# Designing a Minibinder for a Peptidase S51 Protein

The target is a member of the peptidase S51 family from the Terrabacteria group, and the sequence used may be one domain of the full protein. Peptidase S51 is a family of serine peptidases. The binder is a minibinder of 64 residues. Nothing described here was made or assayed: the structures are models, and every effect on binding is a prediction.

Target sequence: MKLLLTDSGIKNASIQDVLVDLLGKPIAESSAWMRESGLAELLPSLPDMVYVGLSAGSVVMTPRVGEEFVGWKPPAGGDRALGVVDVSIFPHLDHPACPDNTMAAAERWAARITGPAYAIDEQTAIKVAGGAVEVVSEGHWKLF

Starting binder sequence: LLSFYFILPFKDPDNGEIDAIYVSDDELDEEEVIDKLDKHGVTDEEVREMVLSIVEFMDEVLLR

Co-folded model of the target and the binder:
């Protein structure tokens, strides 16, 4: 499975280009042959599946949800998430609607994280494919 | 901003355009998600279990 873990969706051309690359081909170039090939070849296989997260849909794939979500308790307890990837994400860095999501807050959060910890703004996504992690950004981010 | 979604993009067999299975904070009904998976022919049990686990997690954890 390939992942594109965005803060706020496909906000810029850099993130859009990565999505197109993860899907393998531009749709316009592949559409005619796919219609001729039949339906069975159009379903993505598990190795070629792309997951695109947005905000909490990105954080859910990490080991833990983080402090912003501490005000509620899941039945399993704590702040554990699905752990599909081993990077952690602090979302909405410096976002006007989230005034507490400062770099200082991200630093305090990162001090409690085991493994790679990324703070990302609305112009940033994290690509996870082929065992590699890459930041895609037209904005601000930090790896701790 | 606690809004969220995830997308499982695929190529539409009828017109060759990218289409997707969307799940958002407005669509955390497991029955609706199952119907979307069935409509798009997603029959792989591992994929279906992953999608339903995400929906359950989002419904319990992030609906604030």
């Amino acid at each position: 499975m390939k992942l594109l873990l965005t803060d706020s969706g496909i906000k810029n051309a850099s993130i859009q280009d990565v999505l197109v690359d993860l899907l393998g081909k531009p749709i316009a170039e592949s559409s005619a042959w796919m219609r001729e090939s039949g339906l069975a070849e159009l379903l993505p296989s598990l190795p070629d599946m792309v997951y695109v997260g947005l905000s909490a849909g990105s954080v859910v794939m990490t080991p833990r949800v983080g402090e912003e979500f501490v005000g509620w308790k899941p039945p399993a307890g704590g702040d554990r998430a699905l752990g599909v990837v081993d990077v952690s994400i602090f979302p909405h860095l410096d976002h006007p609607a989230c005034p507490d999501n400062t770099m200082a807050a991200a630093e305090r959060w990162a001090a409690r994280i085991t493994g790679p910890a990324y703070a990302i703004d609305e112009q940033t996504a994290i690509k996870v494919a082929g065992g590699a992690v890459e930041v895609v950004s037209e904005g601000h981010w930090k790896l701790f | 901003l606690l809004s969220f979604y995830f997308i499982l993009p695929f190529k539409d067999p009828d017109n060759g355009e990218i289409d997707a299975i969307y799940v958002s904070d407005d669509e955390l009904d497991e029955e609706e998600v199952i119907d979307k998976l069935d409509k798009h022919g997603v029959t792989d049990e591992e994929v279906r279990e992953m999608v339903l686990s995400i929906v359950e997690f989002m419904d319990e954890v992030l609906l604030r």

The site is a largely nonpolar surface on the target. At its center is the strand M49, V50, Y51, V52, G53 and L54. On one side lie the helix residues L19, L23 and I27, and on the other A56, G57, V60 and M61. A loop from A76 to L82 adds glycines, exposed backbone and two charged residues, D79 and R80. Such a surface offers a binder greasy patches to cover and a strand edge to pair with.

The binder has a strand near its start (about residues 4 to 11), a first helix, and a second helix that runs through residues 47 to 62. The starting design had no confidently modelled placement on the target, so the earliest comparison has little structure behind it. Each trial below was built on the best design so far, called the reference.

## Trial 1: I54Y

This change swapped isoleucine for tyrosine on the binder's second helix. I54Y was predicted to render the binder less potent at binding the target, and the starting design stayed as the reference.

Neither the old residue nor the new one had a reliable placement, so no contact can be compared. Tyrosine is bulkier and carries a polar hydroxyl, which may suit a nonpolar surface less well than isoleucine, but the model cannot confirm that here.

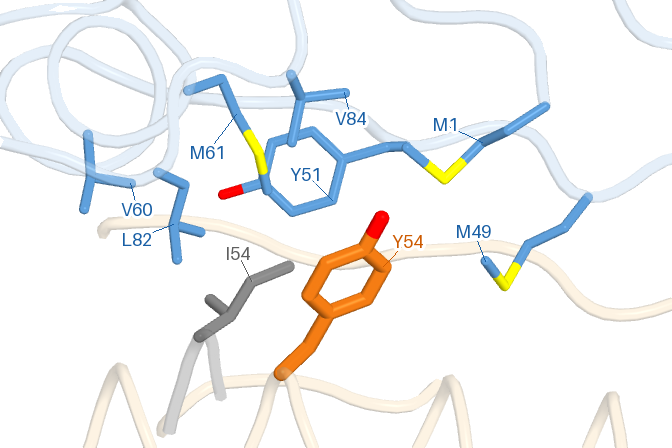
I54Y on the binder, with the old side chain in gray, the new one in orange and target residues M1, M49, Y51, V60, M61, L82 and V84 in blue. Here and below, any dashes link polar atoms that lie close in one sampled model; the text goes by what most predictions agree on, which may be fewer bonds.

## Trial 2: Y5E

Here a tyrosine on the binder's strand became glutamate. If Y5E is applied to the binder, binding is predicted to go up, and by a large margin. The variant became the new reference.

Before the change there was no dependable pose. Afterward, the binder's E5 paired backbone to backbone with the target's L54 and also rested against that leucine. The pairing does not depend on the side chain's identity, so the contacts do not fully explain the gain. One inference is that a charged, flexible chain is tolerated better here than a large aromatic ring.

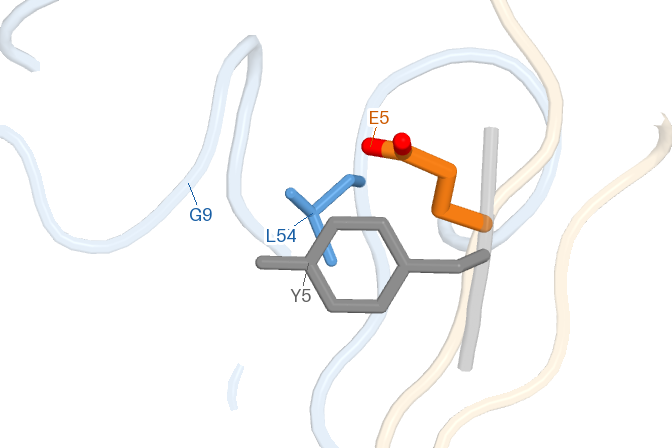
Y5E on the binder, with target residues G9 and L54.

## Trial 3: L2T, I7V and V61I

Three changes were made together: L2T in the loop before the strand, I7V on the strand, and V61I on the second helix. The combination appeared, in the model, to impair binding to the target, and the reference was kept.

In the reference, the binder's L2 covered target residues H92, H95, A97 and C98, and its backbone hydrogen-bonded to S55 and H92. T2 held no steady contact. V7 kept the backbone pairing with the target's V52 but lost its predecessor's contact with L54, while residue 61 kept its backbone hydrogen bond to W72. Contacts from the binder's F10, K11 and D44 also disappeared. The loss of nonpolar cover at residues 2 and 7 may have contributed, but the trial cannot divide the blame.

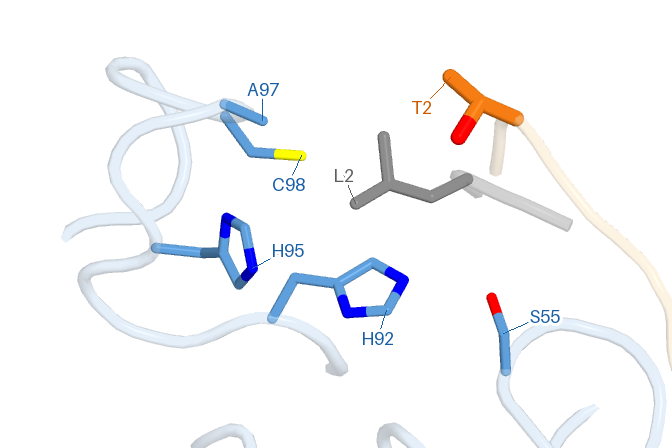
L2T on the binder, with target residues S55, H92, H95, A97 and C98.

## Trial 4: E5L, H40Q and G41F

This trial combined E5L on the strand, H40Q on the first helix and G41F in the loop that follows it. Our model suggests that this set strongly hinders recognition of the target. The reference did not change.

E5 had been paired with the target's L54, while H40 and G41 only grazed L43. With all three changes, the confident pose was gone, so there are no new contacts to read. Leucine is close to glutamate in size but has no charge, so polarity at residue 5 may matter. The two accompanying changes leave that unproven.

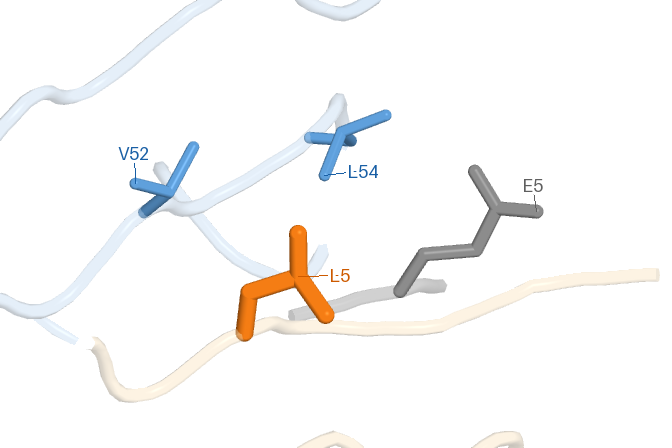
E5L on the binder, laid onto the earlier design's pose, with target residues V52 and L54.

## Trial 5: L28I

L28 sits in a binder loop, and this change replaced it with its isomer, isoleucine. The L28I variant, set against the reference, was predicted to be a much weaker binder of the target, and it was not carried forward.

L28 had no steady contact with the target to begin with, and the variant had no confident pose. Direct contacts therefore cannot explain the result. An effect on the binder's own fold is possible, since isoleucine branches closer to the backbone than leucine does, but the model does not show it.

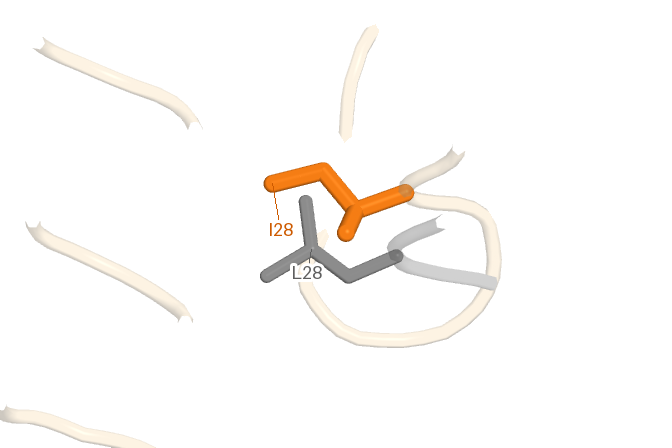
L28I on the binder, where no target residue is close enough to be drawn.

## Trial 6: F4L

This change put leucine in place of phenylalanine at the start of the binder's strand. The binder with F4L was a stronger predicted hit than the reference, and it became the new reference.

F4 had covered the target's A56, G57 and V60. L4 kept A56 and G57 but gave up V60. Elsewhere, the binder's M50 gained contact with Y51 and M61, while I54 let go of L82. Leucine is smaller than phenylalanine, and that may have let the neighboring helix settle more favorably against the target.

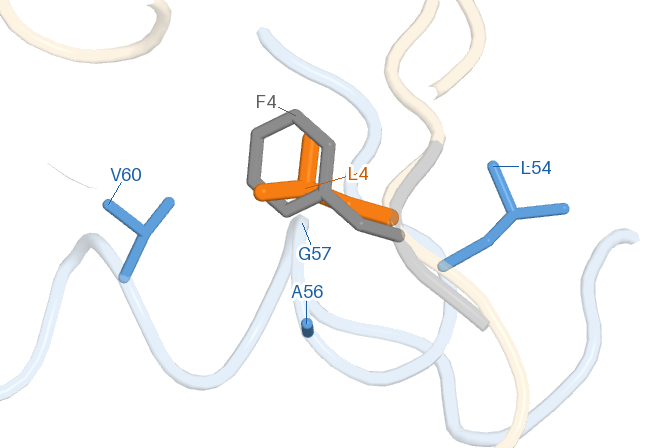
F4L on the binder, with target residues L54, A56, G57 and V60.

## Trial 7: L8T, E60F and R64M

The three changes were L8T on the strand, E60F on the second helix and R64M at the tail of the chain. Together they were predicted to render the binder far less potent at binding the target, and the reference stood.

In the reference, L8 lay against the target's L43, M49 and Y51, R64 lay against W72, and E60 made only marginal contact with W72. The variant had no reliable pose. Threonine is more polar than leucine and covers less nonpolar surface, which is a plausible part of the loss, though the other two changes could be just as responsible.

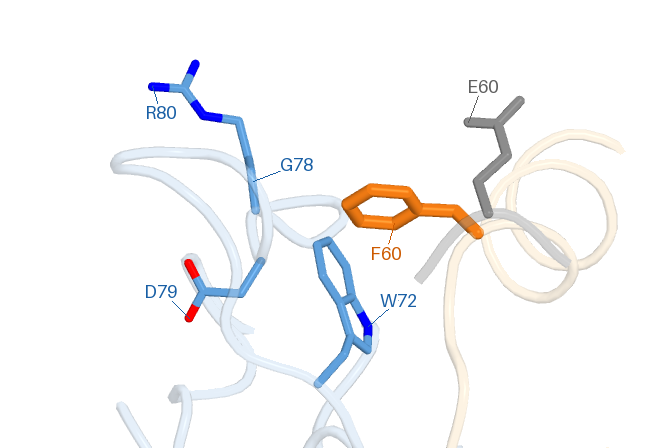
E60F on the binder, laid onto the earlier design's pose, with target residues W72, G78, D79 and R80.

## Trial 8: L62F

Near the end of the second helix, leucine became phenylalanine. If L62F is applied to the binder, binding is predicted to go down, so the change was dropped.

L62 had touched the target's A56 and V70 only lightly, whereas F62 pressed more firmly on A56. At the same time, the binder's I54 regained L82, but M50 lost Y51. The larger ring improved its own contact without improving the whole, perhaps because its bulk disturbed the rest of the helix.

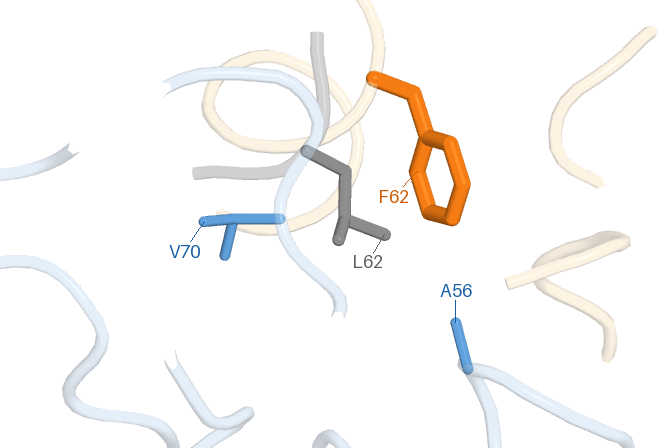
L62F on the binder, with target residues A56 and V70.

## Trial 9: M50V

This change shortened a methionine in the middle of the second helix to valine. M50V appeared, by prediction, to impair binding to the target, and the reference remained in place.

M50 had reached four target residues: M1, M49, Y51 and M61. V50 kept only M1 and M61. The binder's I54 gained L82, but F10 and V42 lost L43, and K11 lost P26. Valine is shorter than methionine and probably cannot cover as much of this nonpolar patch.

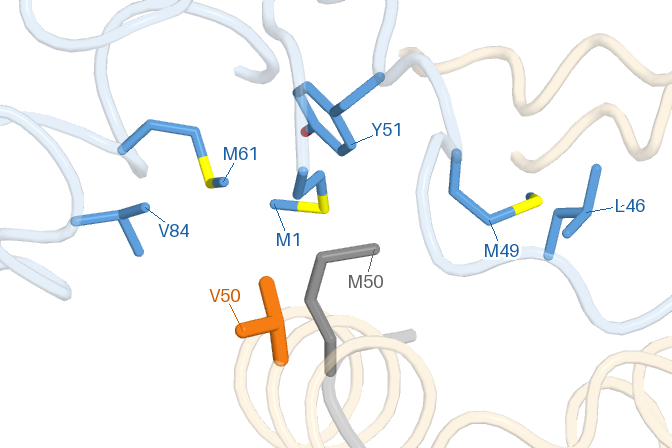
M50V on the binder, with target residues M1, L46, M49, Y51, M61 and V84.

## Trial 10: P9I

Here a proline within the binder's strand became isoleucine. Our model suggests that P9I enhances recognition of the target, and the variant became the new reference.

P9 had packed against the target's L19, L23, V50 and V52. I9 kept the two leucines and exchanged its packing on the valines for a backbone-to-backbone hydrogen bond with V50. The pose also shifted, with the binder's L2 taking over from L1 against A56, F69 and P91. Proline's backbone nitrogen carries no hydrogen, which makes it a poor strand-pairing residue, so relieving that limit is a likely reason for the gain.

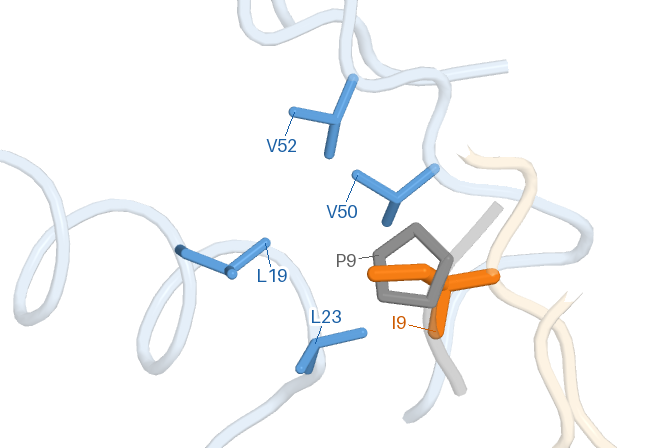
P9I on the binder, with target residues L19, L23, V50 and V52.

## Trial 11: E60Y

This trial replaced the glutamate at residue 60, on the second helix, with tyrosine. The E60Y variant, set against the reference, was predicted to be a much weaker binder of the target, and it was set aside.

E60 had barely met the target's W72, while Y60 packed on both W72 and P74. The local contact grew even as the predicted binding fell sharply, so the contacts do not explain the result. It is a useful warning that more touching is not the same as better binding.

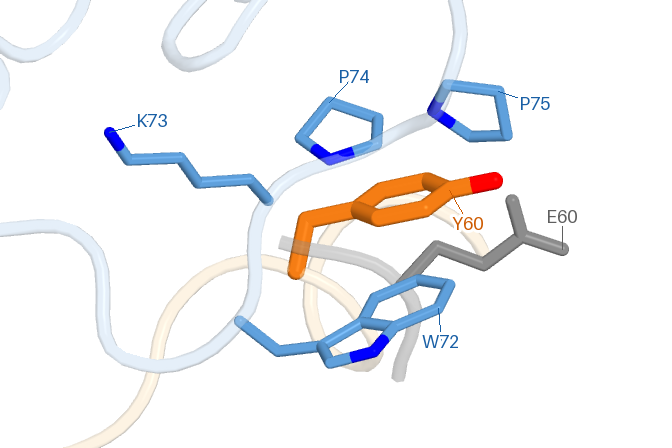
E60Y on the binder, with target residues W72, K73, P74 and P75.

## Trial 12: I7T, M58Y and E60R

The changes were I7T on the strand, with M58Y and E60R on the second helix. The binder with all three was a stronger predicted hit than the reference, and it was carried forward as the new one.

T7 kept the backbone pairing with the target's V52, and residue 58 had no steady contact before or after. The visible difference was at residue 60, where R60 rested on G77 and its side chain hydrogen-bonded to the backbone of G78 and R80. The binder's F57 also gained contact with R80. Arginine's long, polar side chain suits a loop with exposed backbone, which may account for part of the gain, but no trial tested these changes singly.

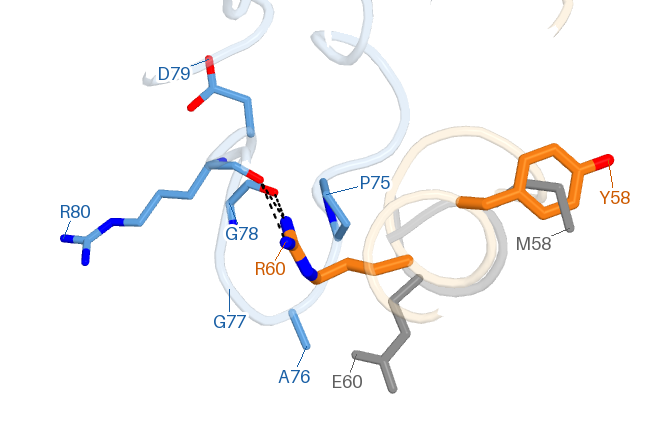
E60R and M58Y on the binder, with target residues P75, A76, G77, G78, D79 and R80.

## Trial 13: F57A

This change cut a phenylalanine on the second helix down to alanine. F57A was predicted to render the binder less potent at binding the target, and the reference was retained.

F57 had covered the target's V60, R80 and A81, while A57 reached only L82. Several neighbors rearranged: the binder's L2, I54 and Y58 each gained a contact, but L4 lost G57, and M50 lost both Y51 and M61. Alanine is probably too small to fill the space the ring had occupied.

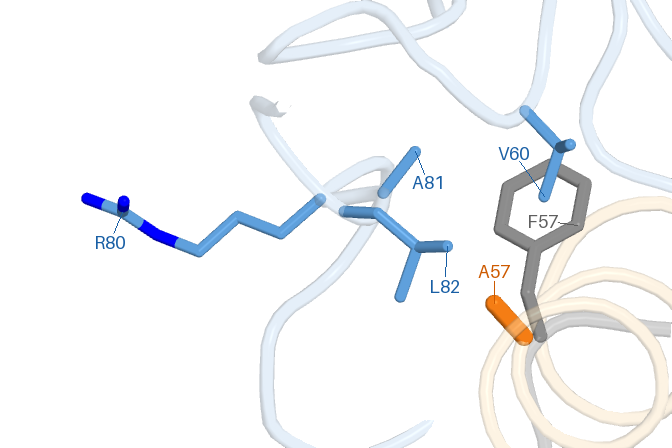
F57A on the binder, with target residues V60, R80, A81 and L82.

## Trial 14: L8F

On the binder's strand, leucine became phenylalanine. If L8F is applied to the binder, binding is predicted to go down, and the variant was not adopted.

Both L8 and F8 packed on the target's M49 and Y51, so the direct contacts were unchanged. The losses lay nearby, where the binder's M50 let go of Y51 and F57 let go of R80. The extra bulk of the ring may have pushed the helix away from its better position.

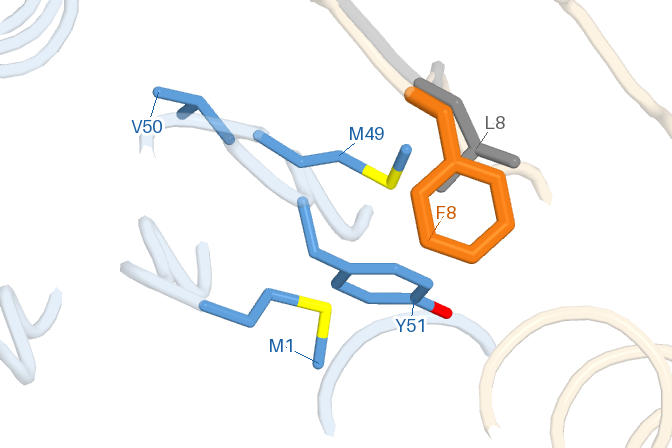
L8F on the binder, with target residues M1, M49, V50 and Y51.

## Trial 15: L8K, V42I and F57Y

This trial joined L8K on the strand, V42I in a loop and F57Y on the second helix. The set appeared, in the model, to impair binding to the target severely, and the reference was unchanged.

L8 had packed on the target's M49 and Y51, F57 on V60, R80 and A81, and V42 had just brushed M49. No confident pose survived. A charged lysine fits poorly against a nonpolar patch, which may be part of the cause, but the trial does not separate it from the other two changes.

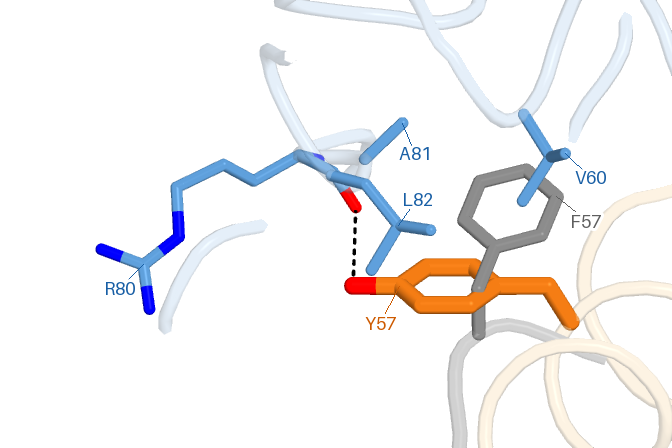
F57Y on the binder, with target residues V60, R80, A81 and L82.

## Trial 16: K11R

At the end of the binder's strand, lysine became arginine. Our model suggests that K11R does not noticeably affect recognition of the target, and the reference was kept.

K11 had only skimmed the target's I27. The side chain of R11 hydrogen-bonded to the backbone of L23 and G24 and packed on K25 and P26, and the binder's V61 gained a backbone hydrogen bond to W72. Both side chains are long and positively charged, which may be why the prediction hardly moved, even with the added contacts.

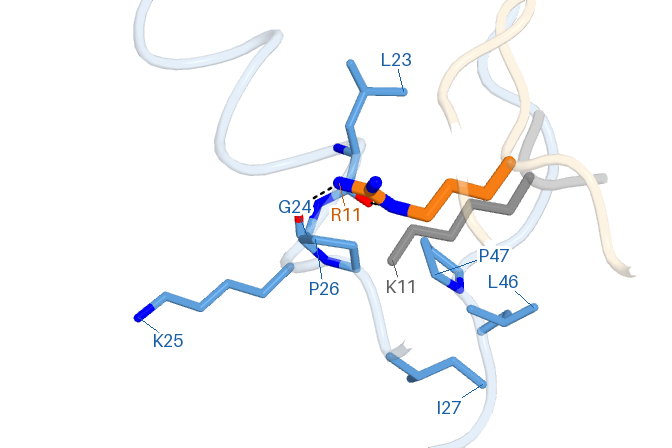
K11R on the binder, with target residues L23, G24, K25, P26, I27, L46 and P47.

## The best design

The best design overall was the one from trial 12, which carries Y5E, F4L, P9I, I7T, M58Y and E60R. It was predicted to bind far better than the starting design, and its modelled interface is confident.

Final binder sequence: LLSLEFTLIFKDPDNGEIDAIYVSDDELDEEEVIDKLDKHGVTDEEVREMVLSIVEFYDRVLLR

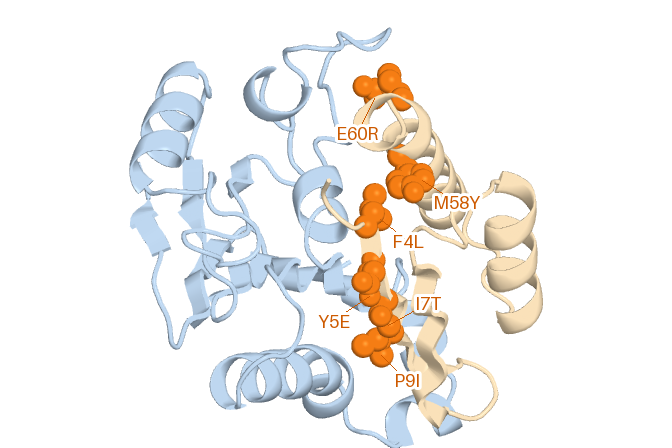
The whole final complex, with the target in pale blue, the binder in pale orange, and the side chains that differ from the start as orange spheres.

## What this target wants from a binder

The predictions favor a binder strand that pairs with the target's central strand. In the final model, the binder's E5, T7 and I9 pair through their backbones with L54, V52 and V50. Residue 9 should be able to join that pairing, as isoleucine does and proline does not. Glutamate is favored at residue 5, over tyrosine clearly and over leucine less certainly. The choice at residue 7 is open, because valine and threonine were each tried only in company.

Between those pairing points, the predictions favor medium-sized nonpolar side chains. Leucine did better than phenylalanine at residues 4 and 8, and the sets that put threonine or lysine at residue 8 fared much worse. On the second helix, methionine at residue 50 and phenylalanine at residue 57 cover the nonpolar surface better than valine and alanine do.

At residue 60, facing the glycine-rich loop, the predictions favor arginine, though its benefit was never isolated. Tyrosine there was strongly disfavored on its own, and phenylalanine failed as part of a set. Bulk is also best avoided at residue 62, and L28 is best left alone even though it makes no steady contact with the target. At residue 11, lysine and arginine look interchangeable.